User: A phenylalanine sits on a helix of this target, a Neisseriaceae protein listed as shikimate kinase, and a nanobody rests against it.

The target sequence is: MEHAERASSLLKLISHPHRLMILCLLAQSERNVTEIVNIIGINQTAVSNHLAKLRAKGVVDYTRYHRILQYRITSPEIFNLLEAMCQVYCATDREAKQ

The starting nanobody is: QVQLQESGGGLVQAGGSLRLSCAASGNIDSNARMGWYRQAPGKEREFVAAISGSGNAIYADSVKGRFTISRDNAKNTVYLQMNSLKPEDTAVYYCASSGREYWGQGTQVTVSS

Folding the sequences together gives this model.
């Protein structure tokens, strides 16, 4: 029962399209908020709020470089789930890019 | 454009150790996540370990405590130290950069019982 509740909570967290896009970007490389905004194209406040929700659940964290917060994925469970999902999407995108 | 070249694979007895290296060249992003994946005969490629640009590592459950990923940004090289190897670790090991965007050619690791 606890495993199902934890899995459900994580799935609800990543089911939001913008949070999923943010996580896919962070699976590729560490990024700050400005980089994420520039790639996804939603406003900075929205990106920051999504990152805060992800951080509160232990999914992402940051390292401070002066005034810049460089975000990364820290949850092994979420990273493994993203890898499985990316395997489906990335294989298709990689084949198309050839 | 990034090119990846693995080395360090080979044949080793169960309980032994190997150290894999992956040298990256081309337009390297020091923030790019680097990783190791493996593919055994008849199985799908699976995640083994990844390391962020700042050095934070994530491991698959099957290798935790036995494998250690590290990187040397000055050399643009990522390493996989594999200890307490088991026959189940036998696979072709692939280096990847920027998540799953760039791949090496793979290096064979064979663990005999």
């Amino acid at each position: 029962m606890e495993h199902a509740e934890r899995a459900s909570s994580l799935l609800k967290l990543i089911s939001h399209p913008h949070r999923l896009m943010i996580l896919c970007l962070l699976a590729q490389s560490e990024r700050n908020v400005t980089e994420i905004v520039n790639i996804i194209g939603i406003n900075q406040t929205a990106v920051s709020n999504h990152l805060a929700k992800l951080r509160a659940k232990g999914v992402v964290d940051y390292t401070r470089y002066h005034r810049i917060l460089q975000y990364r994925i820290t949850s092994p469970e979420i990273f493994n789930l993203l890898e499985a999902m990316c395997q489906v999407y990335c294989a298709t995108d990689r084949e198309a890019k050839q | 454009q990034v090119q990846l070249q693995e080395s360090g694979g080979g044949l080793v007895q169960a309980g032994g150790s190997l150290r894999l290296s992956c040298a990256a060249s081309g337009n390297i992003d020091s923030n790019a996540r680097m990783g190791w994946y493996r593919q055994a005969p008849g199985k799908e490629r699976e995640f083994v370990a990844a390391i962020s640009g700042s050095g934070n590592a994530i491991y698959a459950d099957s290798v935790k405590g036995r494998f250690t990923i590290s990187r040397d940004n000055a050399k643009n090289t990522v390493y996989l130290q594999m200890n307490s190897l088991k026959p189940e670790d036998t696979a072709v090991y692939y280096c990847a950069s920027s998540g799953r965007e760039y791949w090496g050619q793979g290096t064979q690791v064979t663990v005999s019982s």

How do the two meet?

Expert: All structures and binding outcomes here come from computation, not measurement. Numbering runs sequentially along each chain, without an antibody numbering scheme.

That phenylalanine is the target's F79, covered by binder residues R33 in CDR1, A50 and I58 in CDR2, and F47 in the framework. The binder's N31, S52 and S54 hydrogen-bond to E30 in a target loop, while its Y37 and R100 engage the target's E83. Every replacement is in the binder, and each design is compared with the best design so far.

User: What happens with N31H in CDR1 and G99S in CDR3?

Expert: The predicted effect is negative. N31 hydrogen-bonds to the target's Q70 and the E30 backbone, while G99 only grazes A27 and Q28. The new design has no reliable pose, so the loss cannot be traced to either replacement.

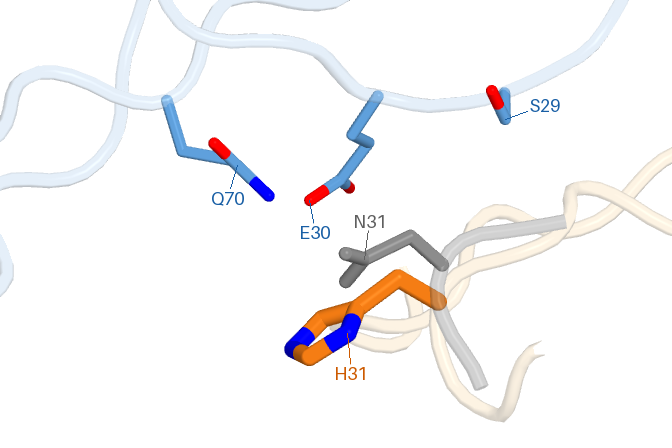
N31H with the target's S29, E30 and Q70; close-ups show the old side chain in gray, the new in orange and target residues in blue. Here and below, any dashes link polar atoms that lie close in one sampled model; the description keeps to bonds found in a majority of the models.

User: And S54R in CDR2, with G99L?

Expert: Predicted binding is about the same. R54 trades serine's hydrogen bonds for a salt bridge with the target's E30 and touches Y65. L99 reaches target residues A27, Q28, E83, C86 and C90. However, the pose shifts and the binder's N31 loses its hydrogen bonds, so gains and losses may cancel.

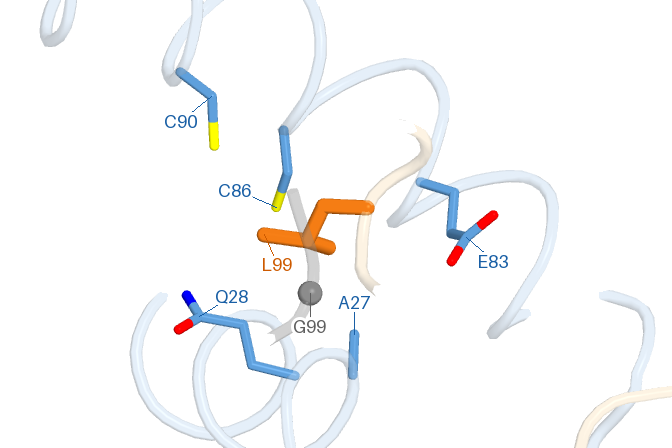
G99L with the target's A27, Q28, E83, C86 and C90.

User: What about N56Q in CDR2 and R100W in CDR3?

Expert: The predicted effect is neutral. Q56 lies against the target's R72, as asparagine does. W100 gives up the salt bridge to E83 but spreads over the target's A27, F79, L82 and C86. The binder's R45 now pairs with E83, possibly compensating, while several hydrogen bonds elsewhere disappear.

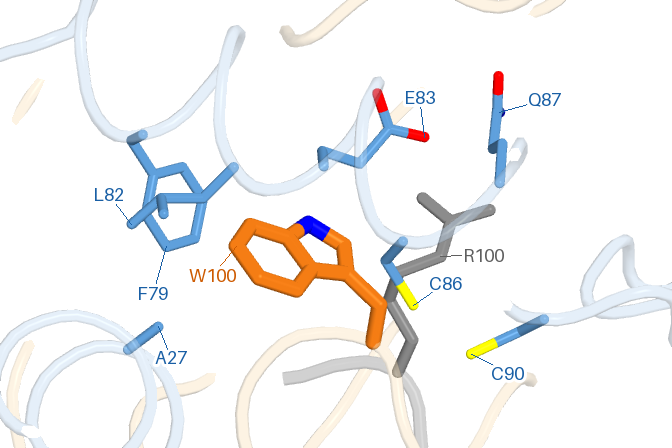
R100W with the target's A27, F79, L82, E83 and C86.

User: How does R33I with G99N fare?

Expert: It is less likely to bind, by the model. R33 rests against the target's F79 and hydrogen-bonds to the backbone at A27 and Q28. Isoleucine is shorter and has no side-chain donor, which may matter, but N99 arrives too, and no dependable pose separates their effects.

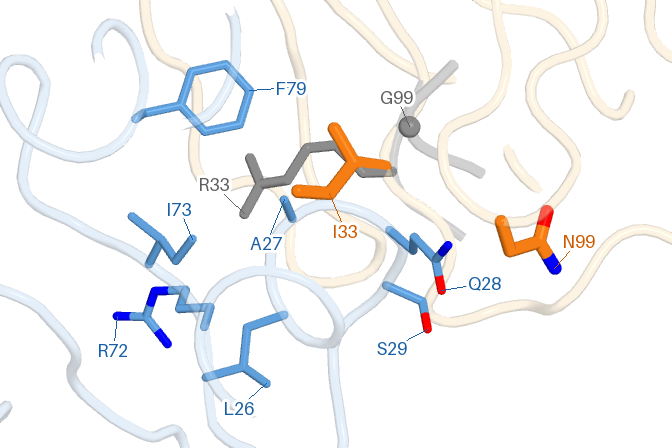
R33I and G99N with the target's A27, Q28 and F79.

User: Suppose we combine N56K with S98G and E101R in CDR3?

Expert: The prediction hardly moves. K56 still touches the target's R72, although it brings like charges together. Position 98 only brushes the target's Q28 before and after, and neither residue at 101 makes a lasting contact. The starting design remains the best design so far.

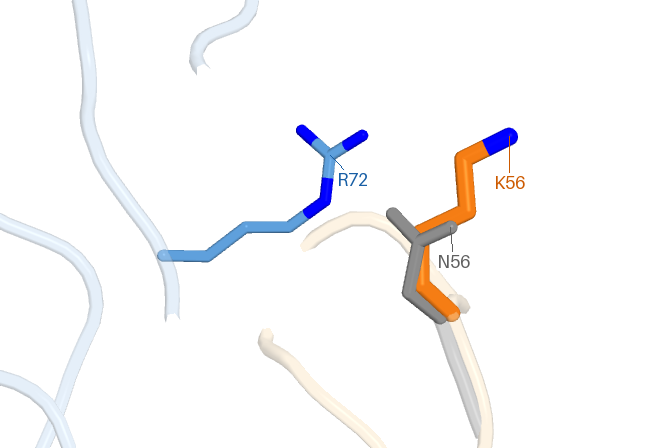
N56K with the target's R72.

User: What do S52N, S54R and S98A do together?

Expert: Their predicted effect is negative, and the pose becomes uncertain. Both CDR2 serines hydrogen-bond to the target's E30, whereas S98 is marginal. Since R54 is tolerated alongside L99, replacing both small hydroxyl donors at once may be the problem, though this design cannot establish that.

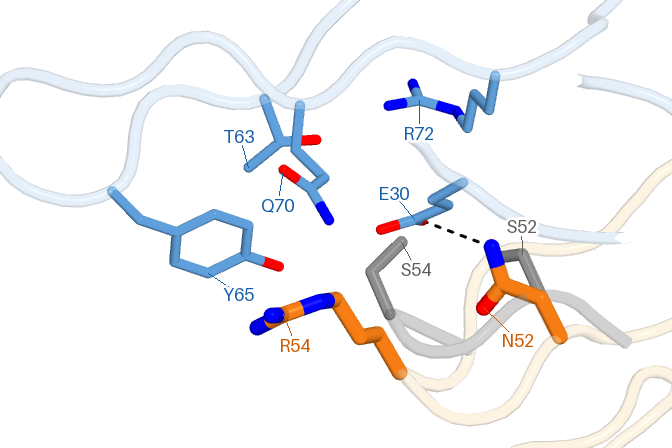
S54R and S52N with the target's E30, Y65 and R72.

User: And R33Y alone?

Expert: This design is far more likely to bind, by the model. Y33 keeps the backbone hydrogen bond to the target's Q28 and exchanges arginine's bond to A27 for close contact with A27 and S29, still touching F79. A broad, rigid ring probably fills this space better than a flexible charged chain. The binder's N56 gains a hydrogen bond to E30, while N31 loses its bonds. Y33 is carried forward.

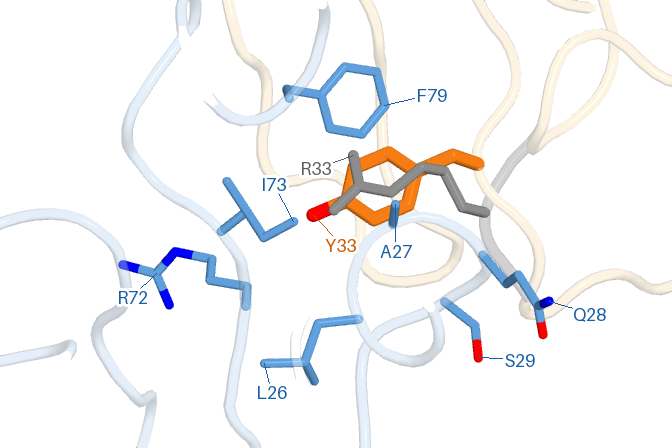
R33Y with the target's A27, Q28, S29 and F79.

User: What comes of I58V with E101W?

Expert: The predicted effect is positive. The smaller V58 keeps the target's P76 and F79 and adds T74. W101 reaches the target's D93, where glutamate has no steady partner. The binder's F47 also gains contact with P76 and a backbone hydrogen bond to N80, suggesting a closer fit against the helix. Both replacements stay, with neither individually credited.

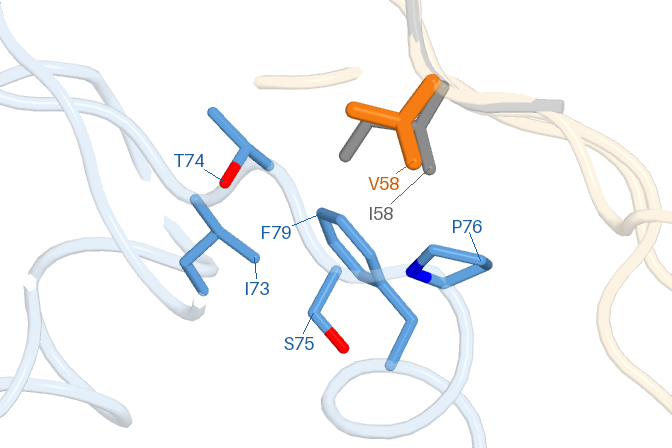
I58V with the target's T74, P76 and F79.

User: How about Y33H?

Expert: The predicted effect is strongly negative. Y33 now lies against the target's Q28, S29 and F79, and with histidine the model cannot settle on a pose. A smaller, more polar ring apparently cannot stand in for tyrosine.

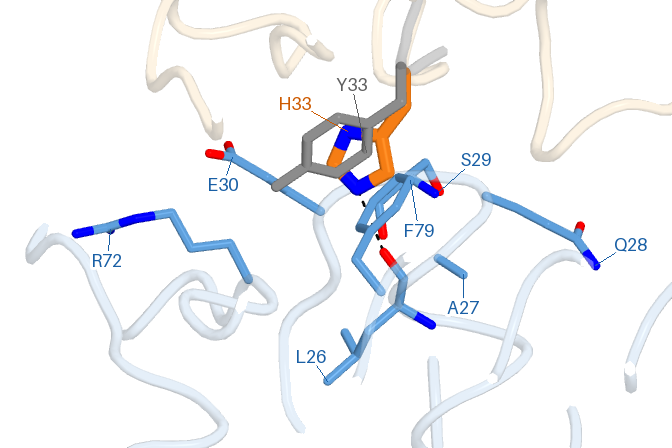
Y33H with the target's Q28, S29 and F79.

User: And Y33S?

Expert: By the model, it is much less likely to bind, and has no trustworthy pose. Serine keeps a hydroxyl but removes the ring that spans the target's Q28, S29 and F79, probably leaving a gap.

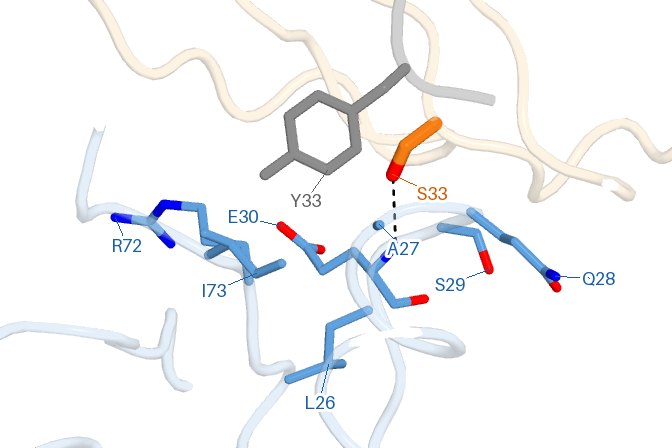
Y33S with the target's A27, Q28 and S29.

User: What does Y33E do with Y59W in CDR2?

Expert: The pair has a large negative predicted effect. Y59 only skims the target's P76, while E33 would put a negative charge beside F79 and near E30. No clear pose emerges. Losing Y33 may be explanation enough, so little can be said about W59.

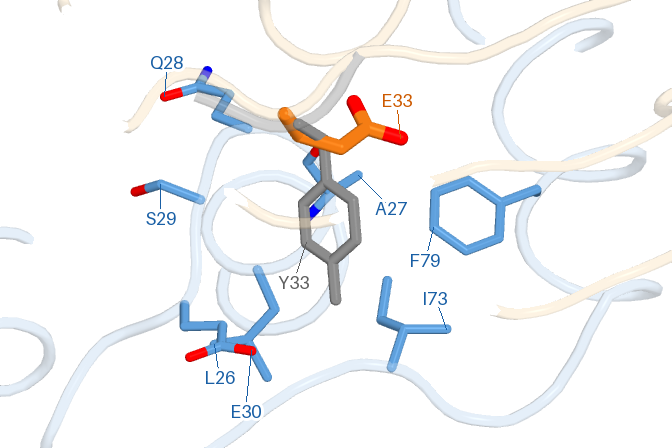
Y33E with the target's S29, E30 and F79.

User: What about Y33M with V58P?

Expert: This design is far less likely to bind, by the model, and its placement is unresolved. Both original residues touch the target's F79. Methionine is hydrophobic but lacks a flat face, and proline could distort the backbone where V58 meets T74 and P76. Either could contribute.

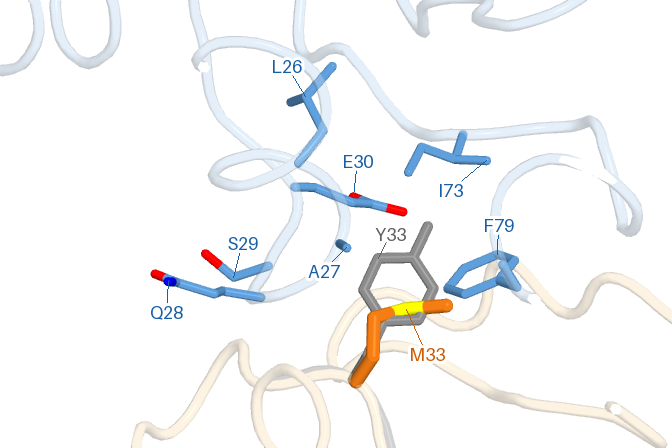
Y33M with the target's Q28, S29 and F79.

User: And Y102K in CDR3?

Expert: Predicted binding is essentially unchanged. Neither residue holds a steady contact with the target. The binder's R100 loses its salt bridge to the target's E83, suggesting that this pairing is dispensable. The best design so far keeps Y102.

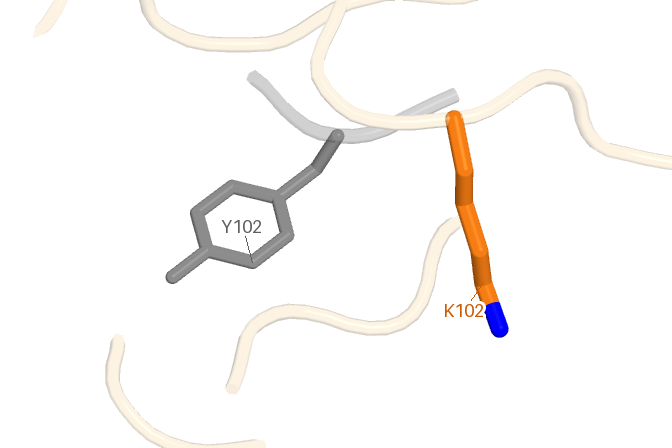
Y102K, with no target residue close enough to be drawn.

User: What happens with Y33W, N56E and S98L?

Expert: The design is more likely to bind, by the model. W33 keeps the backbone bond to the target's Q28, lies against A27, S29 and F79, and adds a hydrogen bond to the L26 backbone, for which its indole NH is a natural donor. L98 now reaches F79. E56 loses asparagine's bond to E30 but stays against R72, whose charge it complements.

Elsewhere, the binder's Y37 bonds to the F79 backbone, W101 settles against L82 and E83, and R100 loses its salt bridge. Fuller burial of F79 may explain the gain, but the credit belongs to the set. All three are carried forward.

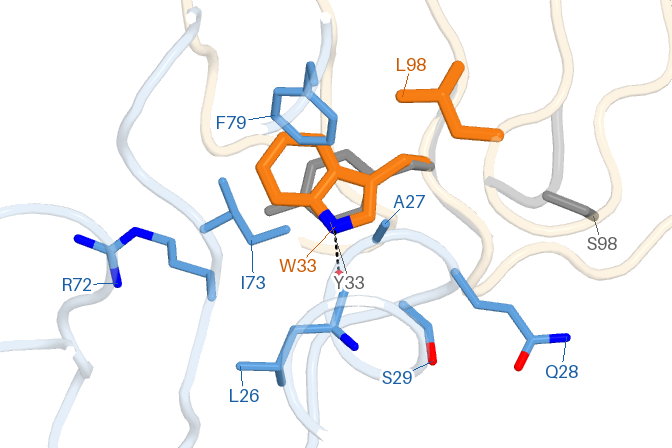
Y33W and S98L with the target's L26, A27, S29 and F79.

User: How do N31S, W33L and S54R fare?

Expert: Their predicted effect is strongly negative, with no credible pose. N31 is by now peripheral, but S54 hydrogen-bonds to the target's E30. Leucine offers neither tryptophan's broad face against F79 nor its donor for L26, making it a plausible, though unisolated, cause.

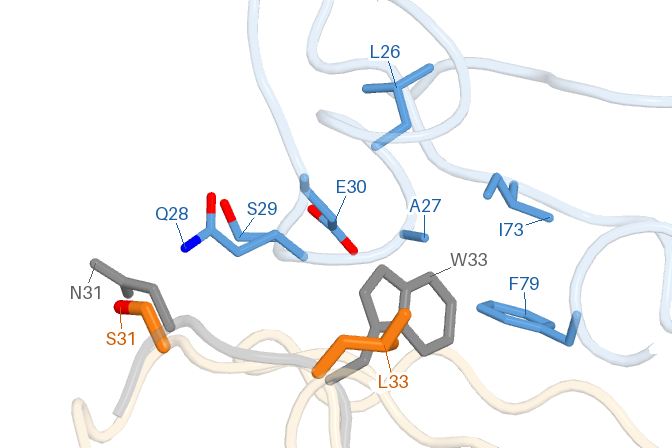
W33L and N31S with the target's L26, S29, E30 and F79.

User: And A32H in CDR1, with W33I and W101Y?

Expert: By the model, binding is much less likely. A32 lightly touches the target's Q28 and S29, and W101 covers L82, E83 and C86. Both tryptophans shrink while position 32 grows, and no firm pose remains. The result fits a need for a large ring at 33 without isolating it.

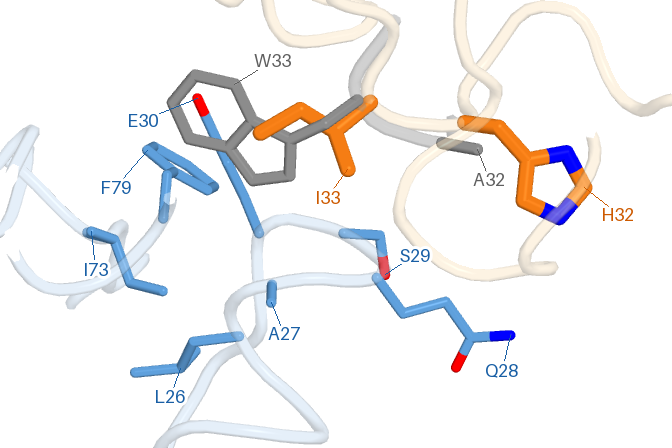
W33I and A32H with the target's L26, Q28, S29 and F79.

User: What about A32S, E56G and R100I?

Expert: The predicted effect is negative. S32 brushes the target's Q28 and S29 just as alanine does. G56 loses contact with the target's R72, and I100 loses arginine's faint touch on Q28. Uncovering R72 is the clearest change and may account for the decline.

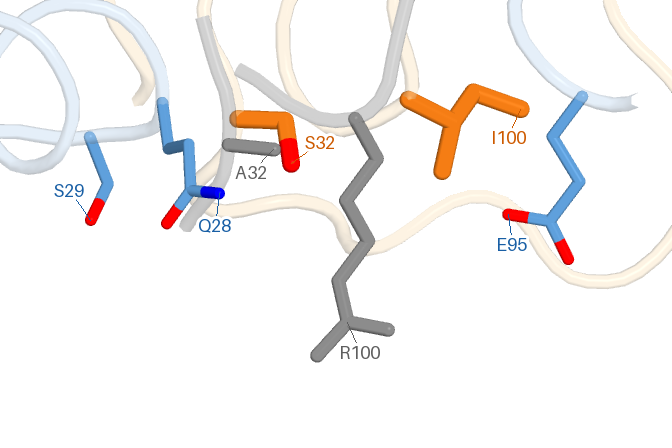
A32S and R100I with the target's Q28, S29 and E95.

User: And N31H with W33F?

Expert: It is less likely to bind, by the model. F33 keeps the target's A27, S29 and F79 and the Q28 backbone bond, and adds R72, but cannot hydrogen-bond to L26. The binder's F47 also loses contact with N80. The missing donor may matter, although H31, still at the fringe, could share responsibility.

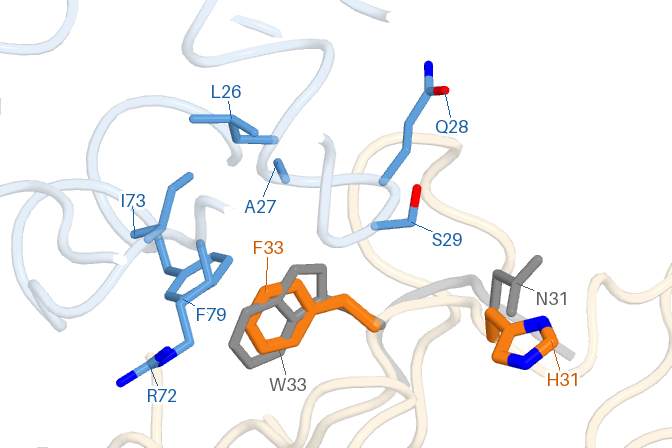
W33F and N31H with the target's L26, S29, R72 and F79.

User: What do E56Q, V58E and R100K do?

Expert: The predicted effect is large and negative, and the binder has no well-defined position. Q56 appears in an earlier neutral design, and R100 scarcely reaches the target. That points tentatively to E58, which would put a charge where valine meets the target's T74 and nonpolar P76 and F79.

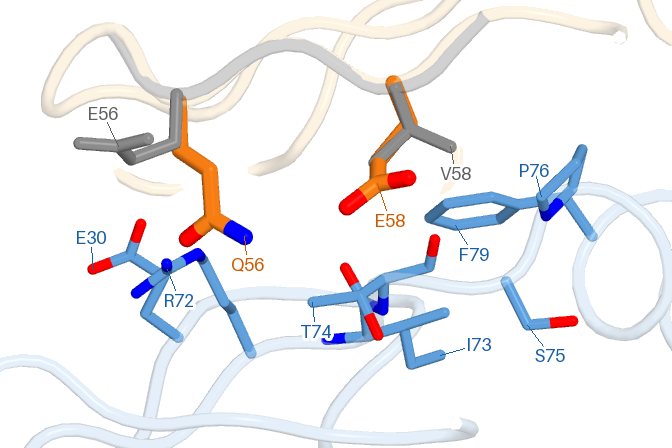
V58E and E56Q with the target's R72, T74, P76 and F79.

User: Which design is best overall?

Expert: The one carrying R33W, N56E, I58V, S98L and E101W relative to the start. By the model, it is far more likely to bind than the starting nanobody, and its interface is confidently predicted.

Its sequence is: QVQLQESGGGLVQAGGSLRLSCAASGNIDSNAWMGWYRQAPGKEREFVAAISGSGEAVYADSVKGRFTISRDNAKNTVYLQMNSLKPEDTAVYYCASLGRWYWGQGTQVTVSS

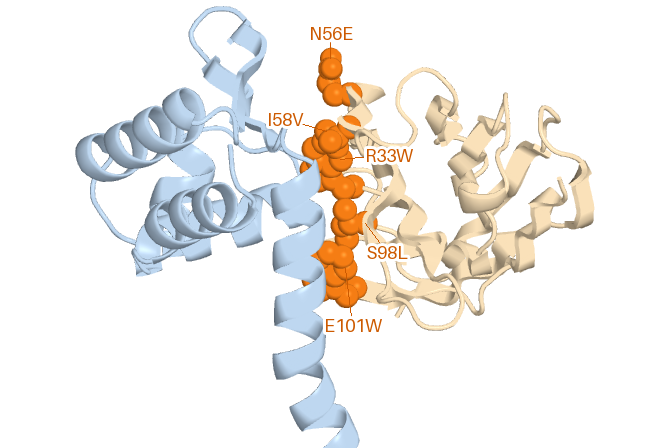
The whole final complex, with the target in pale blue, the binder in pale orange and side chains that differ from the start as orange spheres.

User: What does this target want from a binder?

Expert: The predictions favor enclosing the target's F79 with nonpolar side chains, here the binder's W33, F47, A50, V58 and L98. Position 33 has the clearest evidence: it favors a large aromatic ring, either tyrosine or, in the best design, tryptophan, which also bonds to the target's L26 backbone.

Around that core, the predictions favor small hydroxyl donors at binder positions 52 and 54 for the target's E30, and a side chain at 56 that reaches R72, with no clear charge requirement. The binder's W101 covers L82, E83 and C86, while framework residues Y37, R45 and W103 meet E83, R45 through a salt bridge. These preferences are less certain, since none is tested alone.

The predictions argue against histidine or serine at 33. With the caveat that other replacements accompany them, they also disfavor aliphatic or acidic residues at 33, proline or glutamate at 58, glycine at 56, and replacing both serines that hold the target's E30.